Student: What is the target, and where does the binder sit?

Tutor: It is a DinB-like domain-containing protein from Bacilli. The site combines helices and loops, with aromatic side chains such as tryptophan alongside positively charged arginines and lysines.

Student: The binder is a nanobody, and both chains are numbered sequentially, without an antibody numbering scheme.

Target: MNKKEMLLEECETSLAALLNRINSIPTRKRSLSIEADQRDKNFRDVLMHVCEWQAMLERWYREGMDGDLPAMPAPGYKWRDLALLNQQIWTNYQDVTLHHALKKLKLSHARVIRLIECHTNEELTTKKHFKWTKSSDLYTYFAANTFQHYRWALKACDIIALKIEKNIRMEKVK

Starting nanobody: QVQLQESGGGLVQAGGSLRLSCAASGNISDFFDVGWYRQAPGKEREFVAAIYFNGDTSYADSVKGRFTISRDNAKNTVYLQMNSLKPEDTAVYYCASGGGLYWGQGTQVTVSS

Co-folded model of the target and the binder:
């Protein structure tokens, strides 16, 4: 398999693993927020974080392919501001339900897959091919915002799920 | 579970150099960012440097020009080369990734005058 084919396969398998972990929690407990010293308190927080980063990727791609140099990671933010940016993203999505976050992620995933499919394996993996990716390649940008981010999300959701599972066990005195 | 392990700390005289290493138990290329933070006694933890998925880097103003962050994916390790060390660089240095999801145990750097 070439890198394009591996990328597409990794995207499918890692998204499926993420969704399966979330679905392993009973529906009535699936939206619970945990008590933790961390930004993301529930599955919705993790999913919307991934969705927003994919929206940023789509903006970088759109502007970059139009011949501009996109502001990265976002207008008004430098890479050293990631913690501040990520906290603002968290703040912006507190009104989104888990149900809508799941729908949004599936739609966002489909859009990014279509972008990947529009390129040949050579275009994806040739460094410095596009000005906006600088010394890197499209593969790196897509991988970071798809399967690598889904793997991160799975780990983040596993922390949340384990605390929910402990709560369920403590409620069941048999 | 991903674990991060720092090494390379120690005692060094002002003007000297040290290289810190952060080894990961998982694939370090899977991390969007890997960074170094430091905490001196009685002070809050502060950002030092980070390297991002695309190879871009960031540095705190206090270390620019003296410290260099780099990544070796084959060795699954991120390095912090610290040159021209000053007593105010004395701290415990922590490696972190995943938006604070993973932290190392820390390595002590002491710079004597």
């Amino acid at each position: 398999m070439n890198k394009k084919e591996m990328l597409l396969e990794e995207c499918e398998t890692s998204l499926a693993a993420l969704l399966n972990r979330i679905n392993s929690i009973p529906t009535r407990k699936r939206s619970l927020s945990i008590e933790a010293d961390q930004r993301d308190k529930n599955f919705r927080d993790v999913l919307m974080h991934v969705c927003e980063w994919q929206a940023m990727l789509e903006r970088w791609y759109r502007e970059g392919m139009d011949g501009d140099l996109p502001a990265m990671p976002a207008p008004g933010y430098k890479w050293r501001d990631l913690a501040l940016l990520n906290q603002q993203i968290w703040t912006n999505y507190q009104d989104v339900t888990l149900h809508h976050a799941l729908k949004k992620l599936k739609l966002s995933h489909a859009r990014v897959i279509r972008l990947i499919e529009c390129h040949t394996n050579e275009e994806l993996t040739t460094k410095k091919h596009f000005k906006w990716t600088k010394s890197s390649d499209l593969y790196t940008y897509f991988a970071a915002n798809t399967f690598q981010h889904y793997r991160w999300a799975l780990k983040a959701c596993d922390i949340i799920a384990l605390k929910i599972e402990k709560n369920i066990r403590m409620e069941k005195v048999k | 579970q991903v674990q991060l392990q720092e090494s390379g700390g120690g005692l060094v005289q002002a003007g000297g150099s040290l290289r810190l290493s952060c080894a990961a138990s998982g694939n370090i290329s899977d991390f969007f960012d890997v960074g170094w933070y430091r905490q001196a006694p009685g002070k809050e933890r502060e950002f030092v440097a980070a390297i991002y998925f695309n190879g871009d880097t960031s540095y705190a103003d206090s270390v620019k020009g003296r410290f260099t962050i780099s990544r070796d994916n084959a060795k699954n390790t991120v390095y912090l080369q610290m040159n021209s060390l000053k007593p105010e660089d004395t701290a415990v240095y922590y490696c972190a990734s995943g938006g604070g999801l993973y932290w190392g145990q820390g390595t002590q750097v002491t710079v004597s005058s």

Tutor: All structures and outcomes here come from computation, and none is measured.

Student: What does mutating the binder's Ser58 to Tyr, in CDR2, do?

Tutor: Predicted affinity decreases. Either side chain rests against target Arg80, but in the mutant the binder's Asp56 loses its hydrogen bond to target Trp79, and its Phe32 leaves target Trp79 and Leu82. The larger ring may disturb its neighbours.

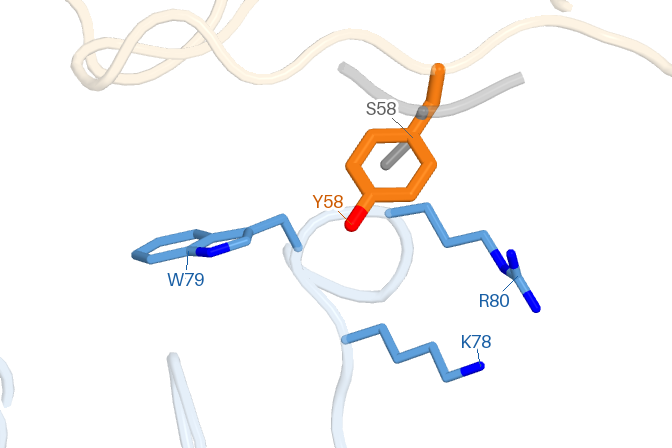
Ser58 to Tyr near target Lys78, Trp79 and Arg80, with the old side chain gray, the new one orange and target residues blue. Here and below, any dashes link polar atoms that lie close in one sampled model; the description keeps to bonds found in a majority of the models.

Student: What about Tyr52 to Phe and Tyr59 to His in CDR2, with Leu101 to Lys in CDR3?

Tutor: This mutant ranks worse. Phe52 still lies against target Trp79 and Leu82, but lacks the hydroxyl that bonded to the Trp79 backbone. Position 59 loses its backbone hydrogen bond to target Arg80, and Lys101 gives up leucine's hydrophobic contact with target Trp152 and Ala156. Any of these could contribute.

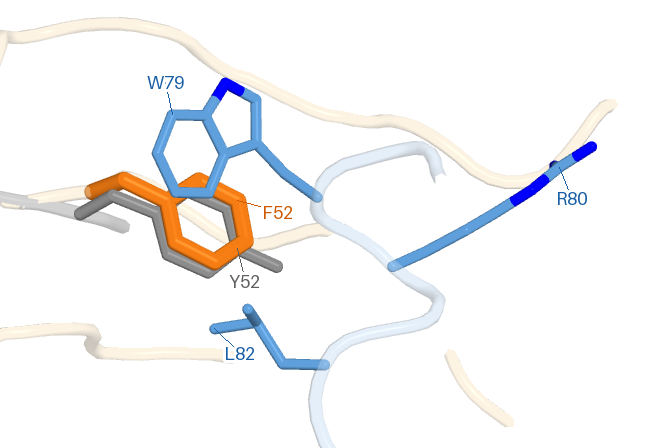
Tyr52 to Phe beside target Trp79, Arg80 and Leu82.

Student: And Ser29 to Ala, in CDR1?

Tutor: It is predicted to be harmless, with no clear gain. Both residues only graze target Gln148, so the serine hydroxyl seems dispensable.

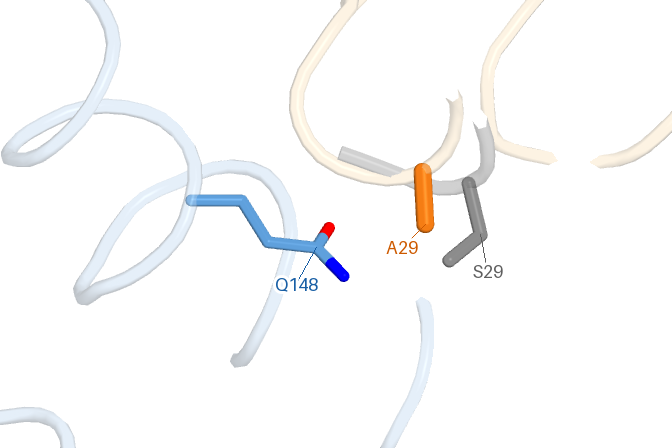
Ser29 to Ala near target Gln148.

Student: How does Tyr52 to Arg fare?

Tutor: Predicted affinity decreases sharply. Arginine still touches target Trp79, but loses the hydrogen bond to its backbone and the contact with target Leu82. The binder shifts, and its Asp30 loses a salt bridge to target Arg151. A flexible, charged chain apparently cannot replace the ring and hydroxyl.

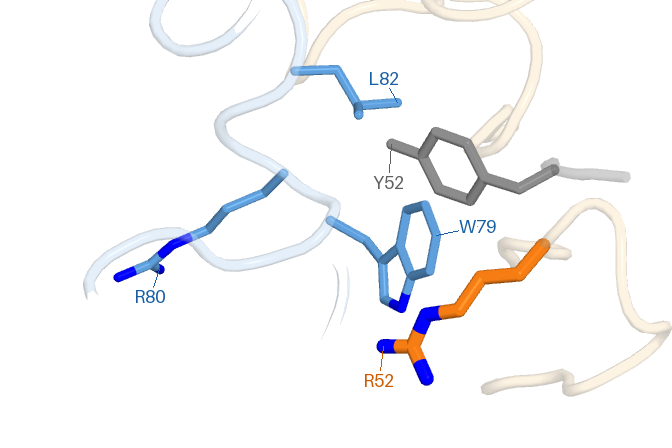
Tyr52 to Arg beside target Trp79, Arg80 and Leu82.

Student: What if Ser29 goes to Gly?

Tutor: The ranking is essentially unchanged. Glycine also just brushes target Gln148, suggesting that this side chain contributes little. The starting design remains the baseline.

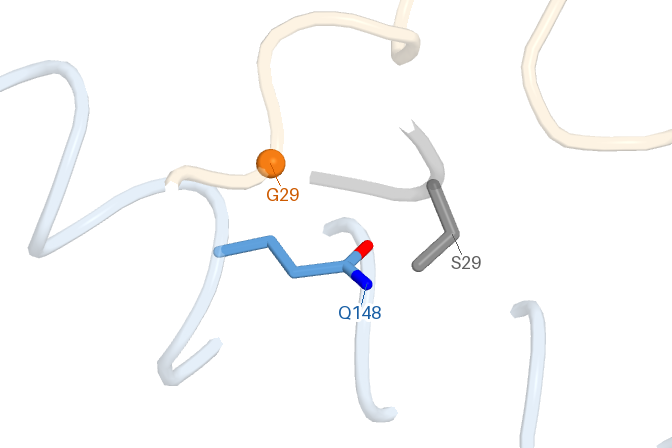
Ser29 to Gly near target Gln148, with the old binder laid onto the new pose.

Student: Suppose Ser29 to Ala comes with Asp33 to Glu, also in CDR1, and Asp56 to Glu in CDR2.

Tutor: That is computed to be favorable, and becomes the baseline. Glu56 trades aspartate's hydrogen bond to target Trp79 for a salt bridge with target Lys134, while staying against the tryptophan. Glu33 keeps the contact with target Leu82, and the Ala29 backbone bonds to target Gln148. Glutamate's longer reach at 56 is a plausible explanation, but that mutation is not isolated.

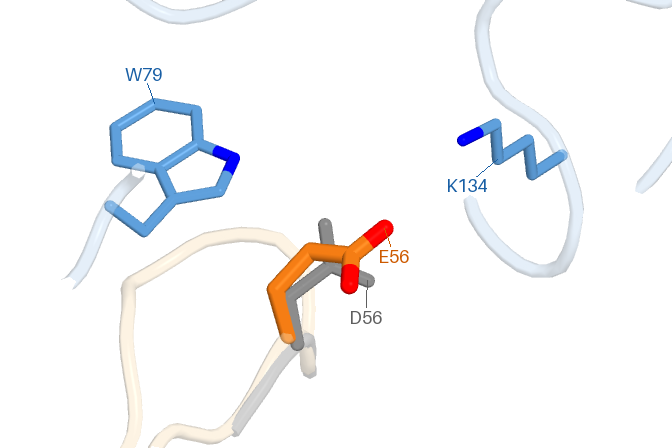
Asp56 to Glu with target Trp79 and Lys134.

Student: What about Phe32 to Ile in CDR1, Tyr52 to Trp, and Gly98 to Val in CDR3?

Tutor: The mutant ranks far worse, and its placement on the target is too uncertain to read contacts from. In the baseline, Phe32 nestles against target Trp53 and Ala144, Tyr52 bonds to the target's Trp79 backbone, and the Gly98 backbone bonds to target Trp152. Reshaping any of them might spoil the fit.

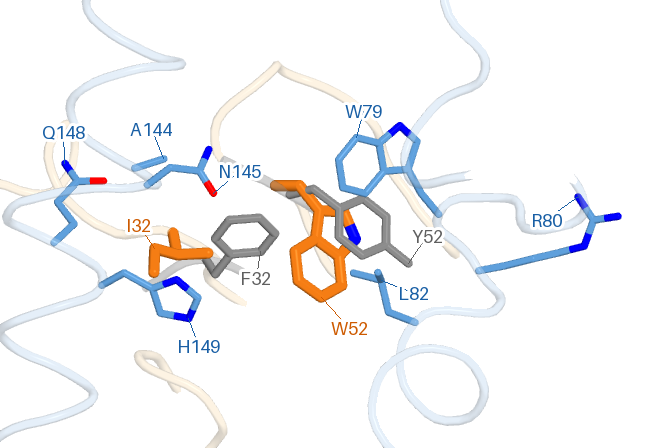
Phe32 to Ile and Tyr52 to Trp among target Trp79, Arg80, Leu82, Ala144, Asn145, Gln148 and His149.

Student: And Gly99 to Asp, in CDR3?

Tutor: Predicted affinity increases, making this the new baseline. Glycine had no lasting contact with the target. Aspartate forms a salt bridge with target Arg39, hydrogen-bonds to target Asn86 and leans on target Trp152. Its carboxylate appears to satisfy polar partners that the binder had left unused.

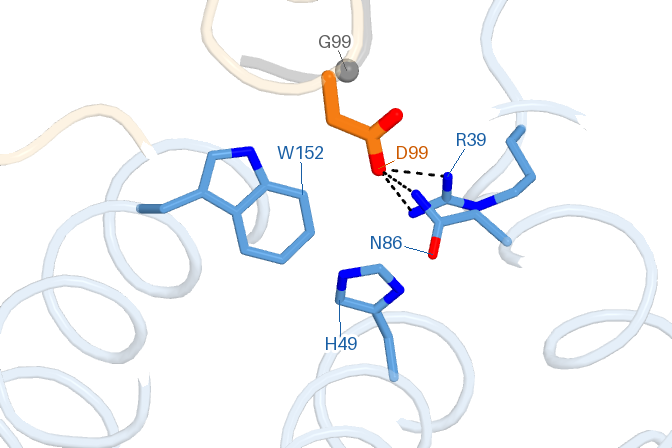
Gly99 to Asp with target Arg39, His49, Asn86 and Trp152.

Student: What happens with Phe32 to Tyr, Tyr52 to Asp and Leu101 to Ile?

Tutor: They are computed to be strongly unfavorable together, and no reliable binding arrangement emerges. The mutant adds a hydroxyl to a ring lying by target Trp53, replaces the ring against target Trp79 and Leu82 with a short acid, and changes the branching beside target Trp152. Their effects cannot be separated.

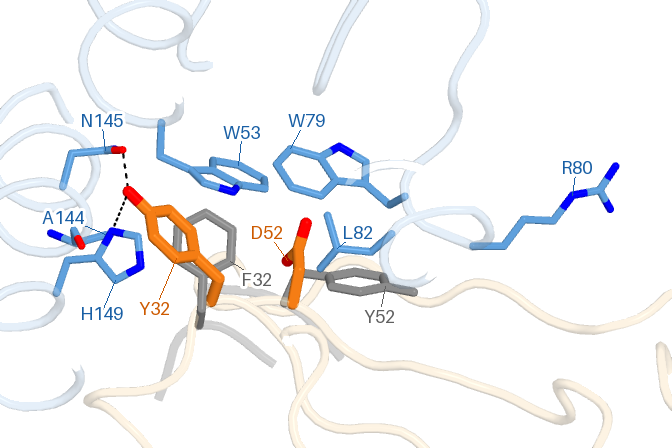
Phe32 to Tyr and Tyr52 to Asp among target Trp53, Trp79, Arg80, Leu82, Ala144, Asn145 and His149.

Student: How about Val34 to Thr in CDR1, Gly55 to Asp in CDR2 and Gly100 to Phe in CDR3?

Tutor: The combination is predicted to be helpful, and is carried forward as the baseline. Phe100 lies against target Ala83, adding hydrophobic contact where glycine made none. Positions 34 and 55 do not engage the target before or after. The binder's Asp30 gains a salt bridge to target Lys155 but loses a hydrogen bond to target Gln148. The new ring may help, though the credit belongs to the set.

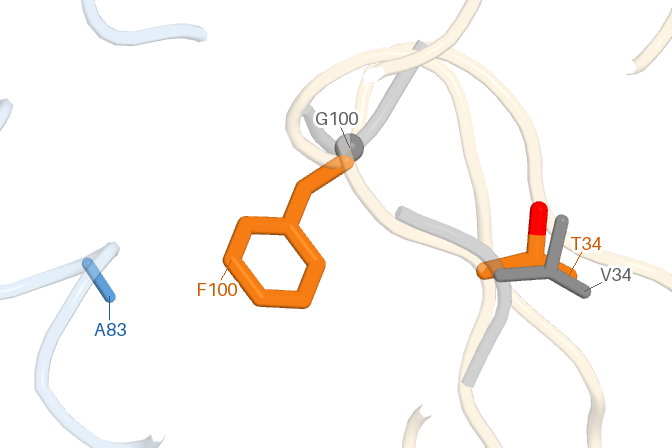
Gly100 to Phe and Val34 to Thr, shown with target Ala83.

Student: What does Tyr102 to Arg do, at the end of CDR3?

Tutor: It is predicted to be harmful. Tyrosine only skims target Lys155, and arginine makes no persistent contact. However, the binder's Gly98 loses its hydrogen bond to target Trp152, Phe100 leaves target Ala83, and Leu101 leaves target Gln38. Tyrosine may help position the loop, and a positive charge may sit poorly near the lysine.

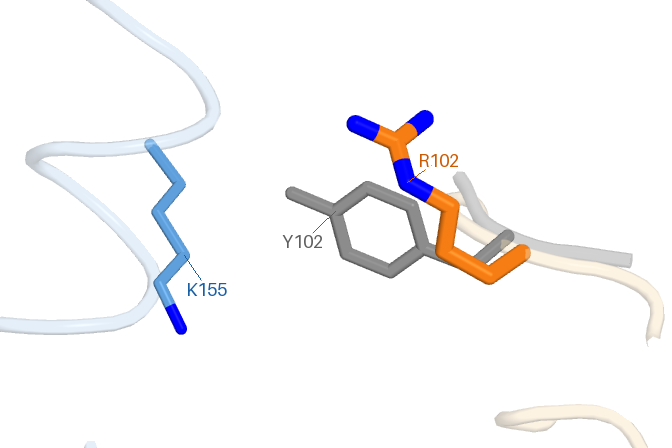
Tyr102 to Arg near target Lys155.

Student: And Asn27 to Glu in CDR1, with Phe32 to Trp and Phe53 to Asn in CDR2?

Tutor: The result is computed to be about neutral, so the baseline stays. Phe53 lay against target Trp60, Trp79, Tyr141 and Ala144, whereas Asn53 only brushes target Thr140 and Gln148. Trp32 leaves target Trp53, Asn145 and His149 and now meets Trp79 and Tyr141 as well as Ala144, so it may cover for the missing ring. Position 27 stays marginal, near target Arg151, and the binder's Glu56 loses its salt bridge.

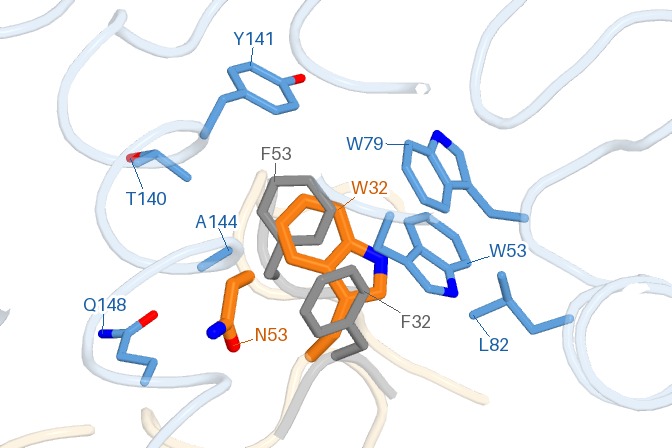
Phe32 to Trp and Phe53 to Asn among target Trp53, Trp79, Leu82, Thr140, Tyr141, Ala144 and Gln148.

Student: What about Ala29 to Ile, Tyr52 to Val and Tyr102 to Arg?

Tutor: Predicted affinity decreases greatly. Val52 still touches target Trp79, but loses target Leu82 and tyrosine's hydrogen bonds to the backbone of target Trp79 and Arg80. Arg102 now lies against target Lys155, bringing like charges together, and Ile29 loses the faint contact with target Gln148. The changes at 52 and 102 are both plausible causes.

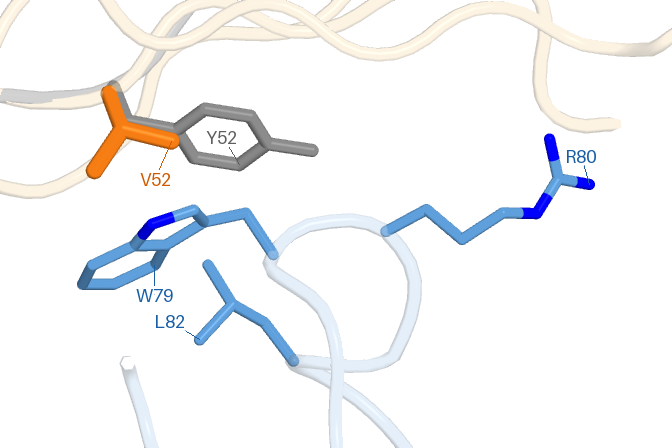
Tyr52 to Val beside target Trp79, Arg80 and Leu82.

Student: How does Phe53 to Leu compare with the baseline?

Tutor: It ranks much worse. Leucine keeps target Trp79, Tyr141 and Ala144 but no longer reaches Trp60, and the binder's Asp30 loses its salt bridge to target Arg151. This aromatic patch seems to need a ring. Asn53 was tolerated, but in a mutant where Trp32 could supply one.

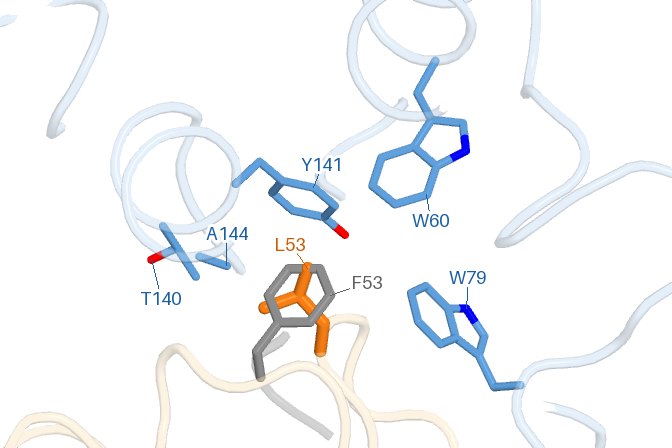
Phe53 to Leu among target Trp60, Trp79, Thr140, Tyr141 and Ala144.

Student: And Glu33 to Ile, Ser58 to Gln and Asp99 to Asn?

Tutor: Together they are predicted to be very harmful. Ile33 keeps the contact with target Leu82, and Gln58 adds a hydrogen bond to the target's Arg80 backbone. Uncharged Asn99, however, loses the salt bridge to target Arg39 and the hydrogen bond to target Asn86, and hardly meets target Trp152. That fits a need for negative charge at 99, although the other mutations may contribute.

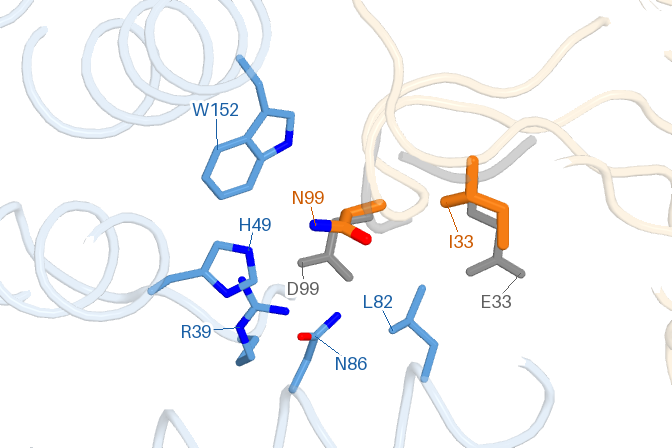
Asp99 to Asn and Glu33 to Ile with target Arg39, His49, Leu82, Asn86 and Trp152.

Student: Which design is best overall?

Tutor: The one carrying Ser29 to Ala, Asp33 to Glu, Val34 to Thr, Gly55 to Asp, Asp56 to Glu, Gly99 to Asp and Gly100 to Phe. It ranks far better than the start, with a confidently predicted interface.

Final nanobody: QVQLQESGGGLVQAGGSLRLSCAASGNIADFFETGWYRQAPGKEREFVAAIYFNDETSYADSVKGRFTISRDNAKNTVYLQMNSLKPEDTAVYYCASGDFLYWGQGTQVTVSS

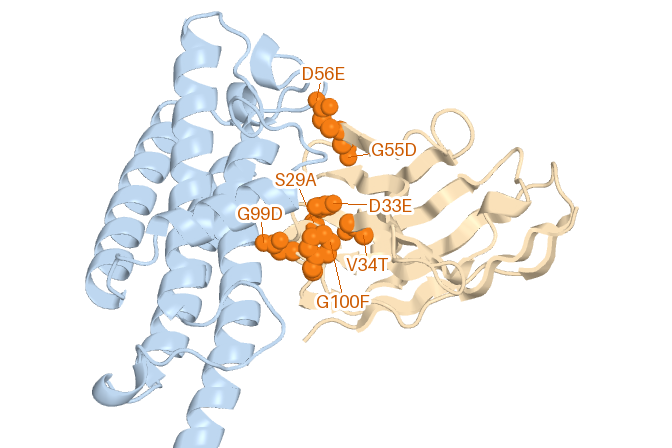
The whole final complex, with the target pale blue, the binder pale orange and side chains that differ from the start as orange spheres.

Student: So what does this target want from a binder?

Tutor: The predictions favor an aromatic core. The binder's Tyr52 supplies a ring against target Trp79 and Leu82 and a hydroxyl for the nearby backbone. Phe53 covers the patch around target Trp60 and Tyr141, and Phe32 sits by target Trp53. In CDR3, Leu101 and Phe100 add hydrophobic contact with target Trp152 and Ala83 respectively, while Gly98 bonds through its backbone.

Around that core, they favor acids facing the target's positive charges: Asp99 at Arg39, the gain shown in isolation, then Glu56 at Lys134 and Asp30 at Arg151 and Lys155. Binder position 29 accepts any of the small residues tried.

They disfavor replacing Tyr52, shrinking Phe53 without another ring to cover its patch, and putting tyrosine at 58 or arginine at 102. Lysine at 101 and the loss of charge at 99 also look best avoided, though each appears only alongside other mutations.